# Side-chain replacements in a nanobody against a Motiliproteus DUF3135 protein

The target is a DUF3135 domain-containing protein from Motiliproteus.

Target sequence: MDISQKMSPRQQATLSTLIRRFNQERLPRIQAMQVRVHQGELLGEIELQYLERVIRDLRRNQAKALGNPRFEALLSKVVALYVDVTDKALENERAFRQR

Starting nanobody, numbered sequentially along the chain: QVQLVESGGGLVQAGGSLRLSCAASGSGVTFLIMGWYRQAPGKQREVVATSVDSGLVNYADSVKGRFTISRDNDKNTVDLQMNNLKPEDTADYYCRARARDRGGYQYIYWGQGTQVTVSS

The two are predicted to dock like this:
């Protein structure tokens, strides 16, 4: 049996606002970090802590938004960005240390 | 020193299932990200599924609903349950981990790969 739970209009509005704010504020910042690390820049501790906070915030909201396609798309995109940015930052740090 | 050893690959008919397992060994490290990647002949290696240490998981669009990544903390394994396999899933599958040592340094480790062949 498919147990897809439909959200109430109020719940949908709350989730839509959360996704919109995330797309407007956090996503561009992470994408800017992506550009910078692919140009060879290092990430500082503040930037790494920010990425960790983003991941924790998404996890906290996952249960509320379970099965919602818009949230699932956001989660997938952000996890992929997080892995790419932090992997590239690690690669850059190793290259810097070897100089 | 961390080592990743994959198992569970093989030949299976379309529509079938396989379970890949990756056993991680090593002391003094924390595994931050564990995942499965695959590479088909003539193609670039691609992510299949990723498990971040906060508990979040992500799947490639082509495997959503068919594959499930899971972790067994007691055995230090990360598994990929592959259902409804298709010929286009044919590839070498690689386990990958990012781990932090006690000094705070991070390292990326790859397994040797395990071949999955899905026949029509």
């Amino acid at each position: 049996m498919d147990i897809s739970q439909k959200m109430s209009p109020r719940q949908q509005a709350t989730l839509s606002t959360l996704i919109r704010r995330f797309n407007q504020e956090r996503l561009p910042r992470i994408q800017a970090m992506q550009v910078r690390v692919h140009q060879g820049e290092l990430l500082g501790e503040i930037e790494l802590q920010y990425l960790e906070r983003v991941i924790r915030d998404l996890r906290r909201n996952q249960a509320k938004a379970l099965g919602n396609p818009r949230f699932e798309a956001l989660l997938s995109k952000v996890v992929a960005l997080y892995v790419d940015v932090t992997d590239k930052a690690l690669e850059n740090e190793r290259a810097f240390r070897q100089r | 020193q961390v080592q990743l050893v994959e198992s569970g690959g093989g030949l299976v008919q379309a529509g079938g299932s396989l379970r890949l397992s990756c056993a991680a060994s090593g002391s003094g490290v924390t595994f931050l990200i564990m995942g499965w990647y695959r590479q088909a002949p003539g193609k670039q290696r691609e992510v299949v599924a990723t498990s971040v240490d906060s508990g979040l998981v992500n799947y490639a669009d082509s495997v959503k609903g068919r594959f499930t990544i899971s972790r067994d903390n007691d055995k230090n394994t990360v598994d990929l349950q592959m259902n409804n396999l298709k010929p286009e899933d044919t590839a070498d599958y690689y386990c990958r981990a990012r781990a932090r040592d006690r000094g705070g340094y991070q390292y990326i480790y790859w397994g040797q790969g395990t071949q999955v062949t899905v026949s029509s």

All structures and effects on binding described here are inferred by computation, and none has been measured.

## CDR2 and the target surface beneath it

The first variant carries the replacement S54E in the binder's CDR2 and is predicted to strengthen binding. S54 forms a backbone hydrogen bond with target R59, whereas E54 has no persistent partner. Nearby, binder N58 gains contact with target A80 and loosens against S76, and binder L56 leaves target I55. A negative charge near R59 may be favorable at a distance, but the contacts do not explain the gain. This variant becomes the current lead.

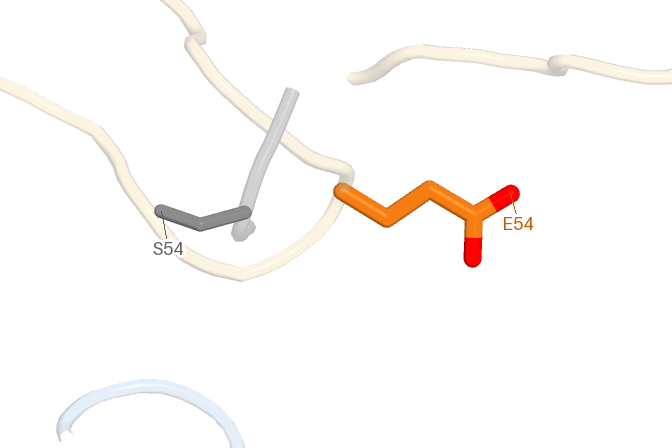
S54E with the old binder overlaid on the new pose, the old side chain in gray and the new in orange; target residues, blue in the close-ups, are too distant to be drawn here. These views use one predicted model apiece and draw its polar contacts as dashes; the discussion ignores those that don't recur across predictions.

With V52I, also in CDR2, the ranking is essentially unchanged. The valine rests against target Y82, and the larger isoleucine also reaches I55 and V79. This hydrophobic patch seems to have room for another carbon without rewarding it, and the lead keeps V52.

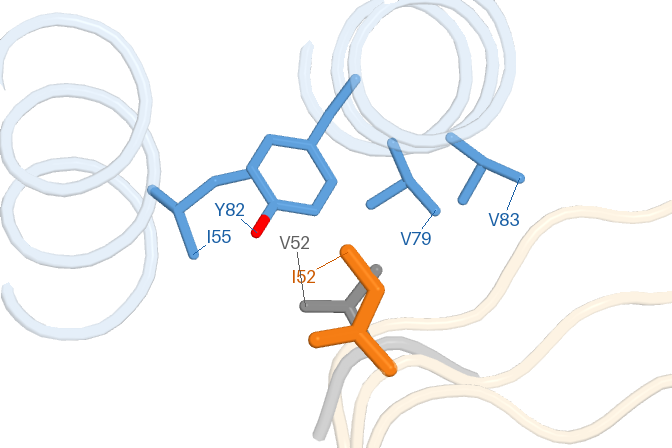
V52I among target I55, V79, Y82 and V83.

The next variant combines L56M in CDR2 with Y107H in CDR3, and the modelled interaction gets stronger. Binder L56 contacts target R59 and L75, while the longer, more flexible methionine also covers I55 and V79. Y107 only grazes target R94, but H107 forms a hydrogen bond with it. Either the broader nonpolar contact or the new bond could account for the gain, and both replacements pass into the current lead.

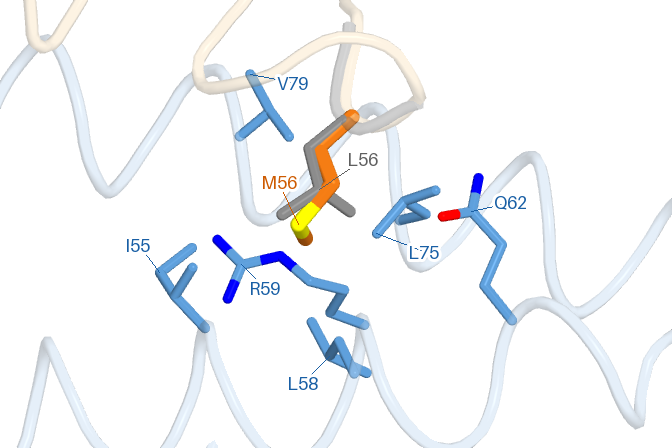
L56M surrounded by target I55, L58, R59, Q62, L75 and V79.

Together, T50F and G55T in CDR2 are expected to hurt. Binder F50 extends the threonine's contact with target V83 to V79 and A80, and binder T55 adds a hydrogen bond to target Q62 while keeping the glycine's backbone bond. However, binder N58 no longer lies against target S76 and V79, although it gains a bond to the S76 backbone. The ring may crowd N58, or the loop may need glycine's flexibility. Neither replacement is kept.

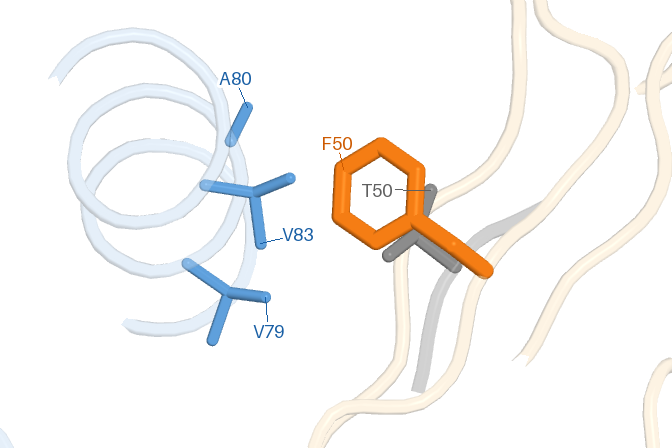
T50F beside target V79, A80 and V83.

V52L leaves predicted binding about where it is. In the current lead, binder V52 touches target V79 and Y82, and leucine adds I55. As with isoleucine, the extra nonpolar contact brings no evident benefit, so valine stays.

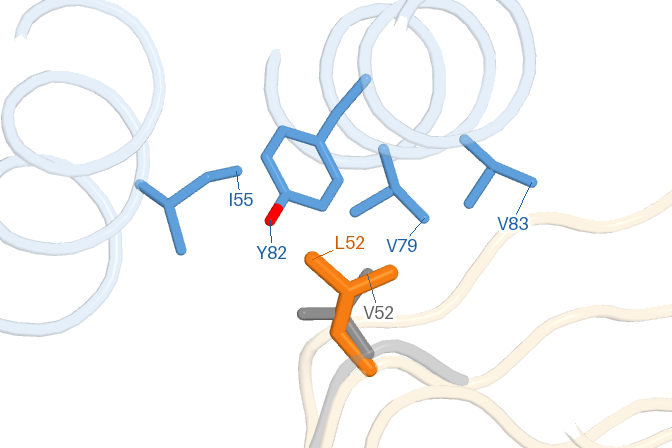
V52L facing target I55, V79, Y82 and V83.

The variant with V52T ranks far worse. Threonine has nearly the shape of valine but exchanges a methyl group for a hydroxyl, and it loses target Y82 and only brushes V79. The loop also loses the salt bridge from binder D53 to target R59 and the backbone bond from binder G55 to target Q62. Since valine, isoleucine and leucine all serve here, nonpolar character probably matters more than exact size, perhaps because it seats the surrounding loop.

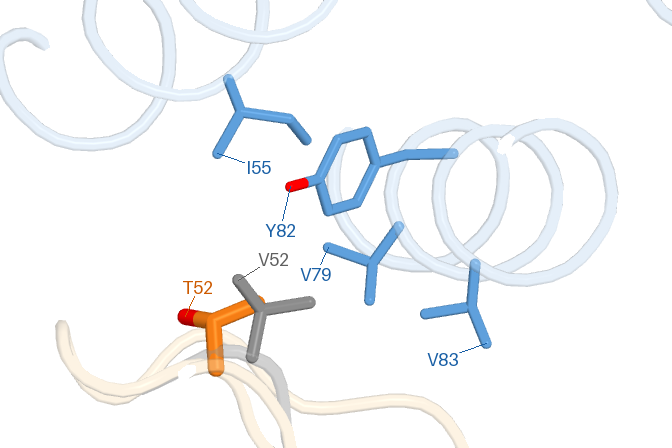
V52T near target I55, V79, Y82 and V83.

Pairing M56Q with N58I is predicted to weaken binding greatly. Binder Q56 forms a hydrogen bond with target R59 but gives up the methionine's packing across I55, R59, L75 and V79. Binder I58 keeps contact with target V79 and A80 but cannot make the asparagine's hydrogen bond to S76. Binder V52 and G55 also lose their contacts with target Y82 and Q62, respectively. A polar amide on a largely hydrophobic patch is a plausible cause, though the two replacements are not separated. The lead is unchanged.

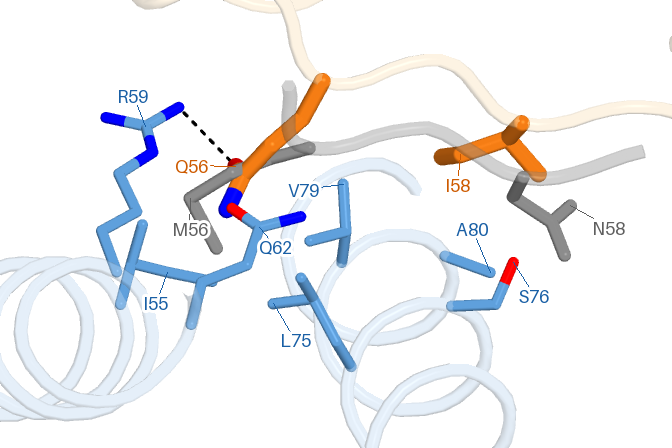
M56Q and N58I against target I55, R59, Q62, L75, S76, V79 and A80.

## Polar and nonpolar contacts across the CDR loops

A variant bearing D53N in CDR2 and R98L in CDR3 ranks far below the current lead. In the lead, binder D53 forms a salt bridge with target R59. Binder R98 forms another with target D87, and it also lies along T86, hydrogen bonding to that residue's side chain and backbone. Both replacements remove a charge, and no reliable bound arrangement emerges. The lost salt bridges are a likely cause, but their shares are unknown.

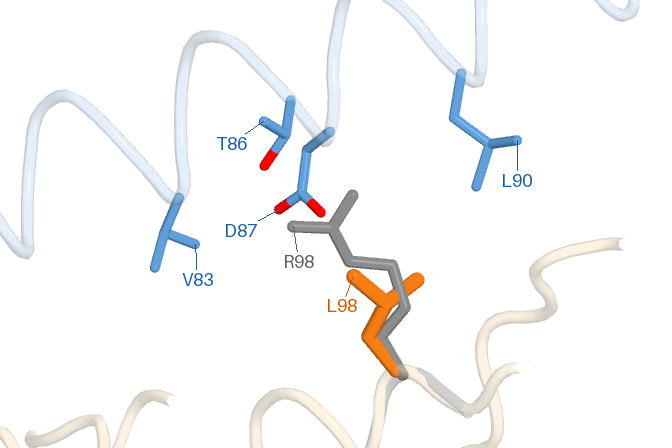
R98L, with the variant overlaid on the earlier design's pose, near target V83, T86, D87 and L90.

When V52I is combined with V57W, the modelled interaction gets weaker. Binder I52 again adds target I55 to its contacts, while W57, like the valine before it, only skims target S76 and V79. Because V52I alone is neutral in an earlier lead, suspicion falls on the bulky tryptophan, although the contacts do not show how it would interfere. The pair is dropped.

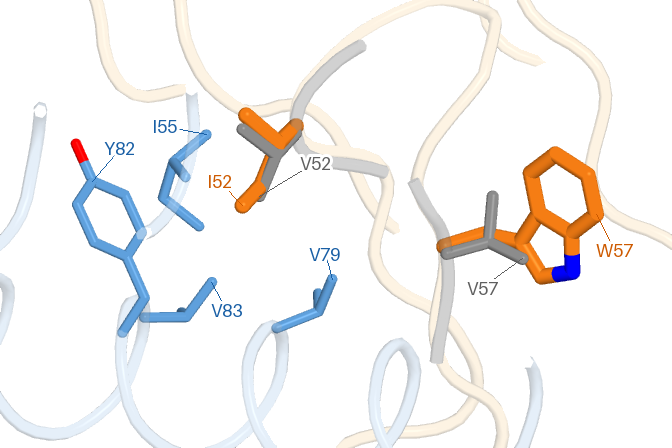
V52I and V57W, with target I55, V79, Y82 and V83.

V57S with R98H is expected to hurt badly. Binder position 57 remains at the edge of the interface. H98 lies against target T86 and L90 but makes neither the arginine's hydrogen bonds nor its salt bridge to D87, and binder Q106 and H107 lose their bonds to target R94. New CDR2 contacts, including a salt bridge from binder E54 to target R59, do not compensate. Histidine is shorter than arginine and mostly uncharged, which makes it the likelier cause.

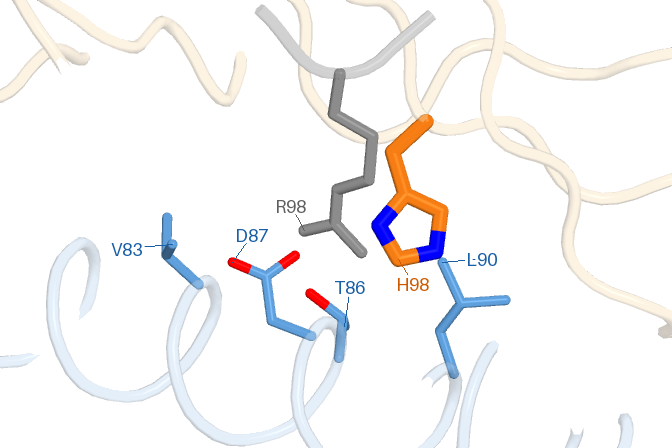
R98H beside target V83, T86, D87 and L90.

The combination of N58Y and R96Y ranks about level with the current lead. Binder Y58 retains target V79 and A80 but loses S76. In CDR3, Y96 exchanges the arginine's salt bridge to target D87 for a hydrogen bond and close contact with the same residue, while binder Q106 and H107 release target R94. Neither the S76 bond nor a charge at binder position 96 appears indispensable, although opposing effects could cancel. The lead stays as it is.

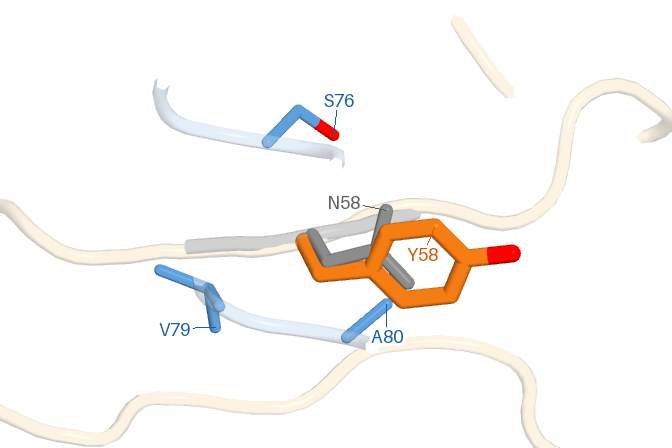
N58Y next to target S76, V79 and A80.

I33L in CDR1, together with M56S, is predicted to weaken binding sharply. Binder L33 preserves the isoleucine's contacts with target Y82 and V83. Serine at binder position 56, however, is too short to do more than graze target I55, R59, L75 and V79. As in the variant containing M56Q, the loss of nonpolar cover over this patch is the most plausible explanation, although neither replacement at 56 is tested alone.

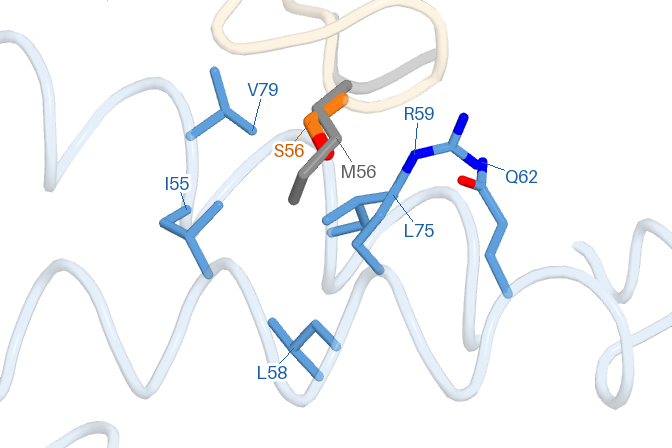
M56S opposite target I55, L58, R59, Q62, L75 and V79.

## CDR3 around target T86 and D87

On its own, R98E ranks far worse, and the complex can no longer be modelled with confidence. The replacement removes the binder arginine's bonds to target T86 and D87 and would put a negative charge near the aspartate. Repulsion may therefore compound the loss of those bonds.

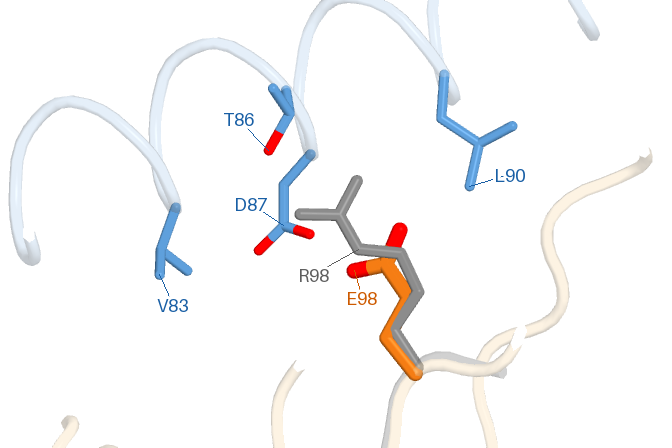
R98E, with the variant overlaid on the earlier design's pose, near target V83, T86, D87 and L90.

R98F, another single replacement, is also expected to hurt severely, and it yields no dependable binding geometry. Phenylalanine offers bulk but has neither a charge nor a side-chain hydrogen-bond donor for target T86 and D87. Repulsion is thus not needed to explain a loss here, since removing the arginine's polar interactions seems to be enough.

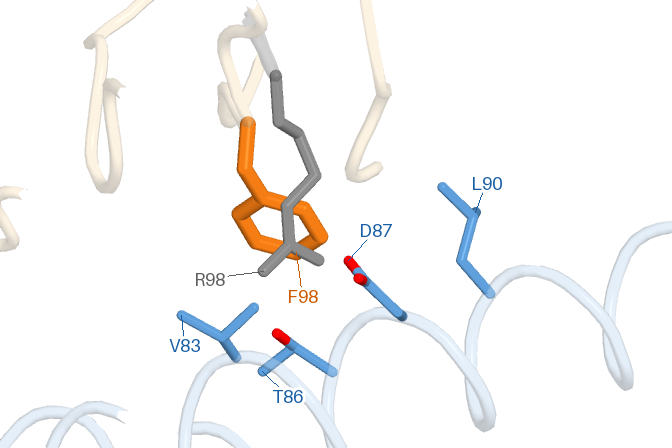
R98F with target V83, T86, D87 and L90.

With R98D and H107G, the modelled interaction gets much weaker, and the binder's placement is again uncertain. Aspartate would bring a short, acidic side chain toward target D87, while glycine removes the side chain that bonds to target R94. Given the result for R98E, the change at binder position 98 could suffice, so little can be concluded about 107.

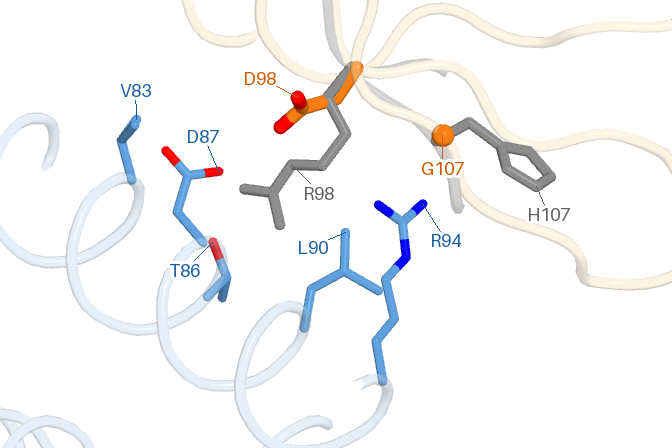
R98D and H107G, with the variant overlaid on the earlier design's pose, near target V83, T86, D87, L90 and R94.

The variant carrying Y59L in CDR2 and R96K in CDR3 ranks better than the current lead. Binder position 59 has only a glancing contact with target S76 before and after. K96 preserves the salt bridge to target D87, and binder I108 now also rests against D87. The slimmer lysine may let CDR3 settle closer, but these small changes do not establish which replacement helps. Both are carried forward.

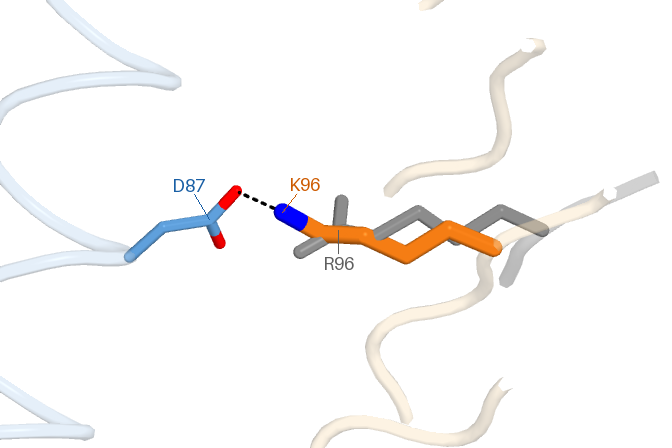
R96K beside target D87.

Introducing I33V and R98W into this lead is predicted to weaken binding substantially. The shorter V33 keeps target Y82 but loses V83. W98 touches target L48 and T86 without any of the arginine's polar bonds. The binder shifts on the target, with its R100 forming a salt bridge to target E52 while its V52 leaves target Y82. The outcome agrees with the other replacements of R98, although I33V may contribute, and neither change is retained.

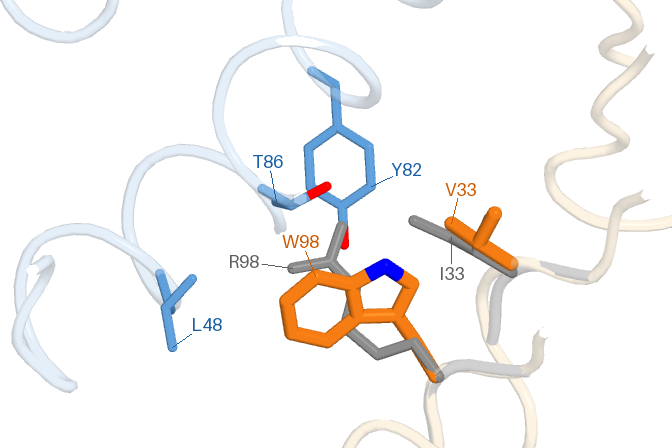
R98W and I33V, with the old binder overlaid on the new pose, near target L48, Y82 and T86.

## The interface as a whole

The best design carries S54E, L56M, Y59L, R96K and Y107H. It ranks far better than the starting nanobody, and its interface is predicted with confidence.

Final sequence: QVQLVESGGGLVQAGGSLRLSCAASGSGVTFLIMGWYRQAPGKQREVVATSVDEGMVNLADSVKGRFTISRDNDKNTVDLQMNNLKPEDTADYYCKARARDRGGYQHIYWGQGTQVTVSS

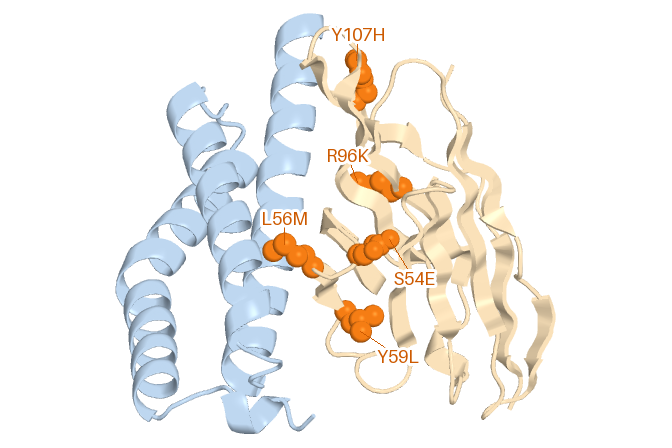
The final complex, with the target in pale blue, the binder in pale orange and the side chains that differ from the start as orange spheres.

The predictions favor a binder that covers the target's hydrophobic helical surface and pairs with the charges on either side. Over target I55, L75, V79, Y82 and V83, this means nonpolar side chains: isoleucine at binder position 33, valine, isoleucine or leucine at 52, and a long residue such as methionine at 56. On one flank, binder D53 pairs with target R59, and the backbone of binder G55 bonds to target Q62. On the other, binder R98 engages target T86 and D87 and is the clearest requirement, supported by K96 at D87 and I108 against D87 and L90.

Binder position 58, over target S76, V79 and A80, appears more tolerant. The H107 bond to target R94 does not persist in the final model, and E54 and L59 have no steady contacts, so their roles remain uncertain. The predictions argue against replacing R98 or making position 52 polar. Less directly, they disfavor polar residues at 56 and added bulk at 50, 55 or 57, even where it creates new contacts.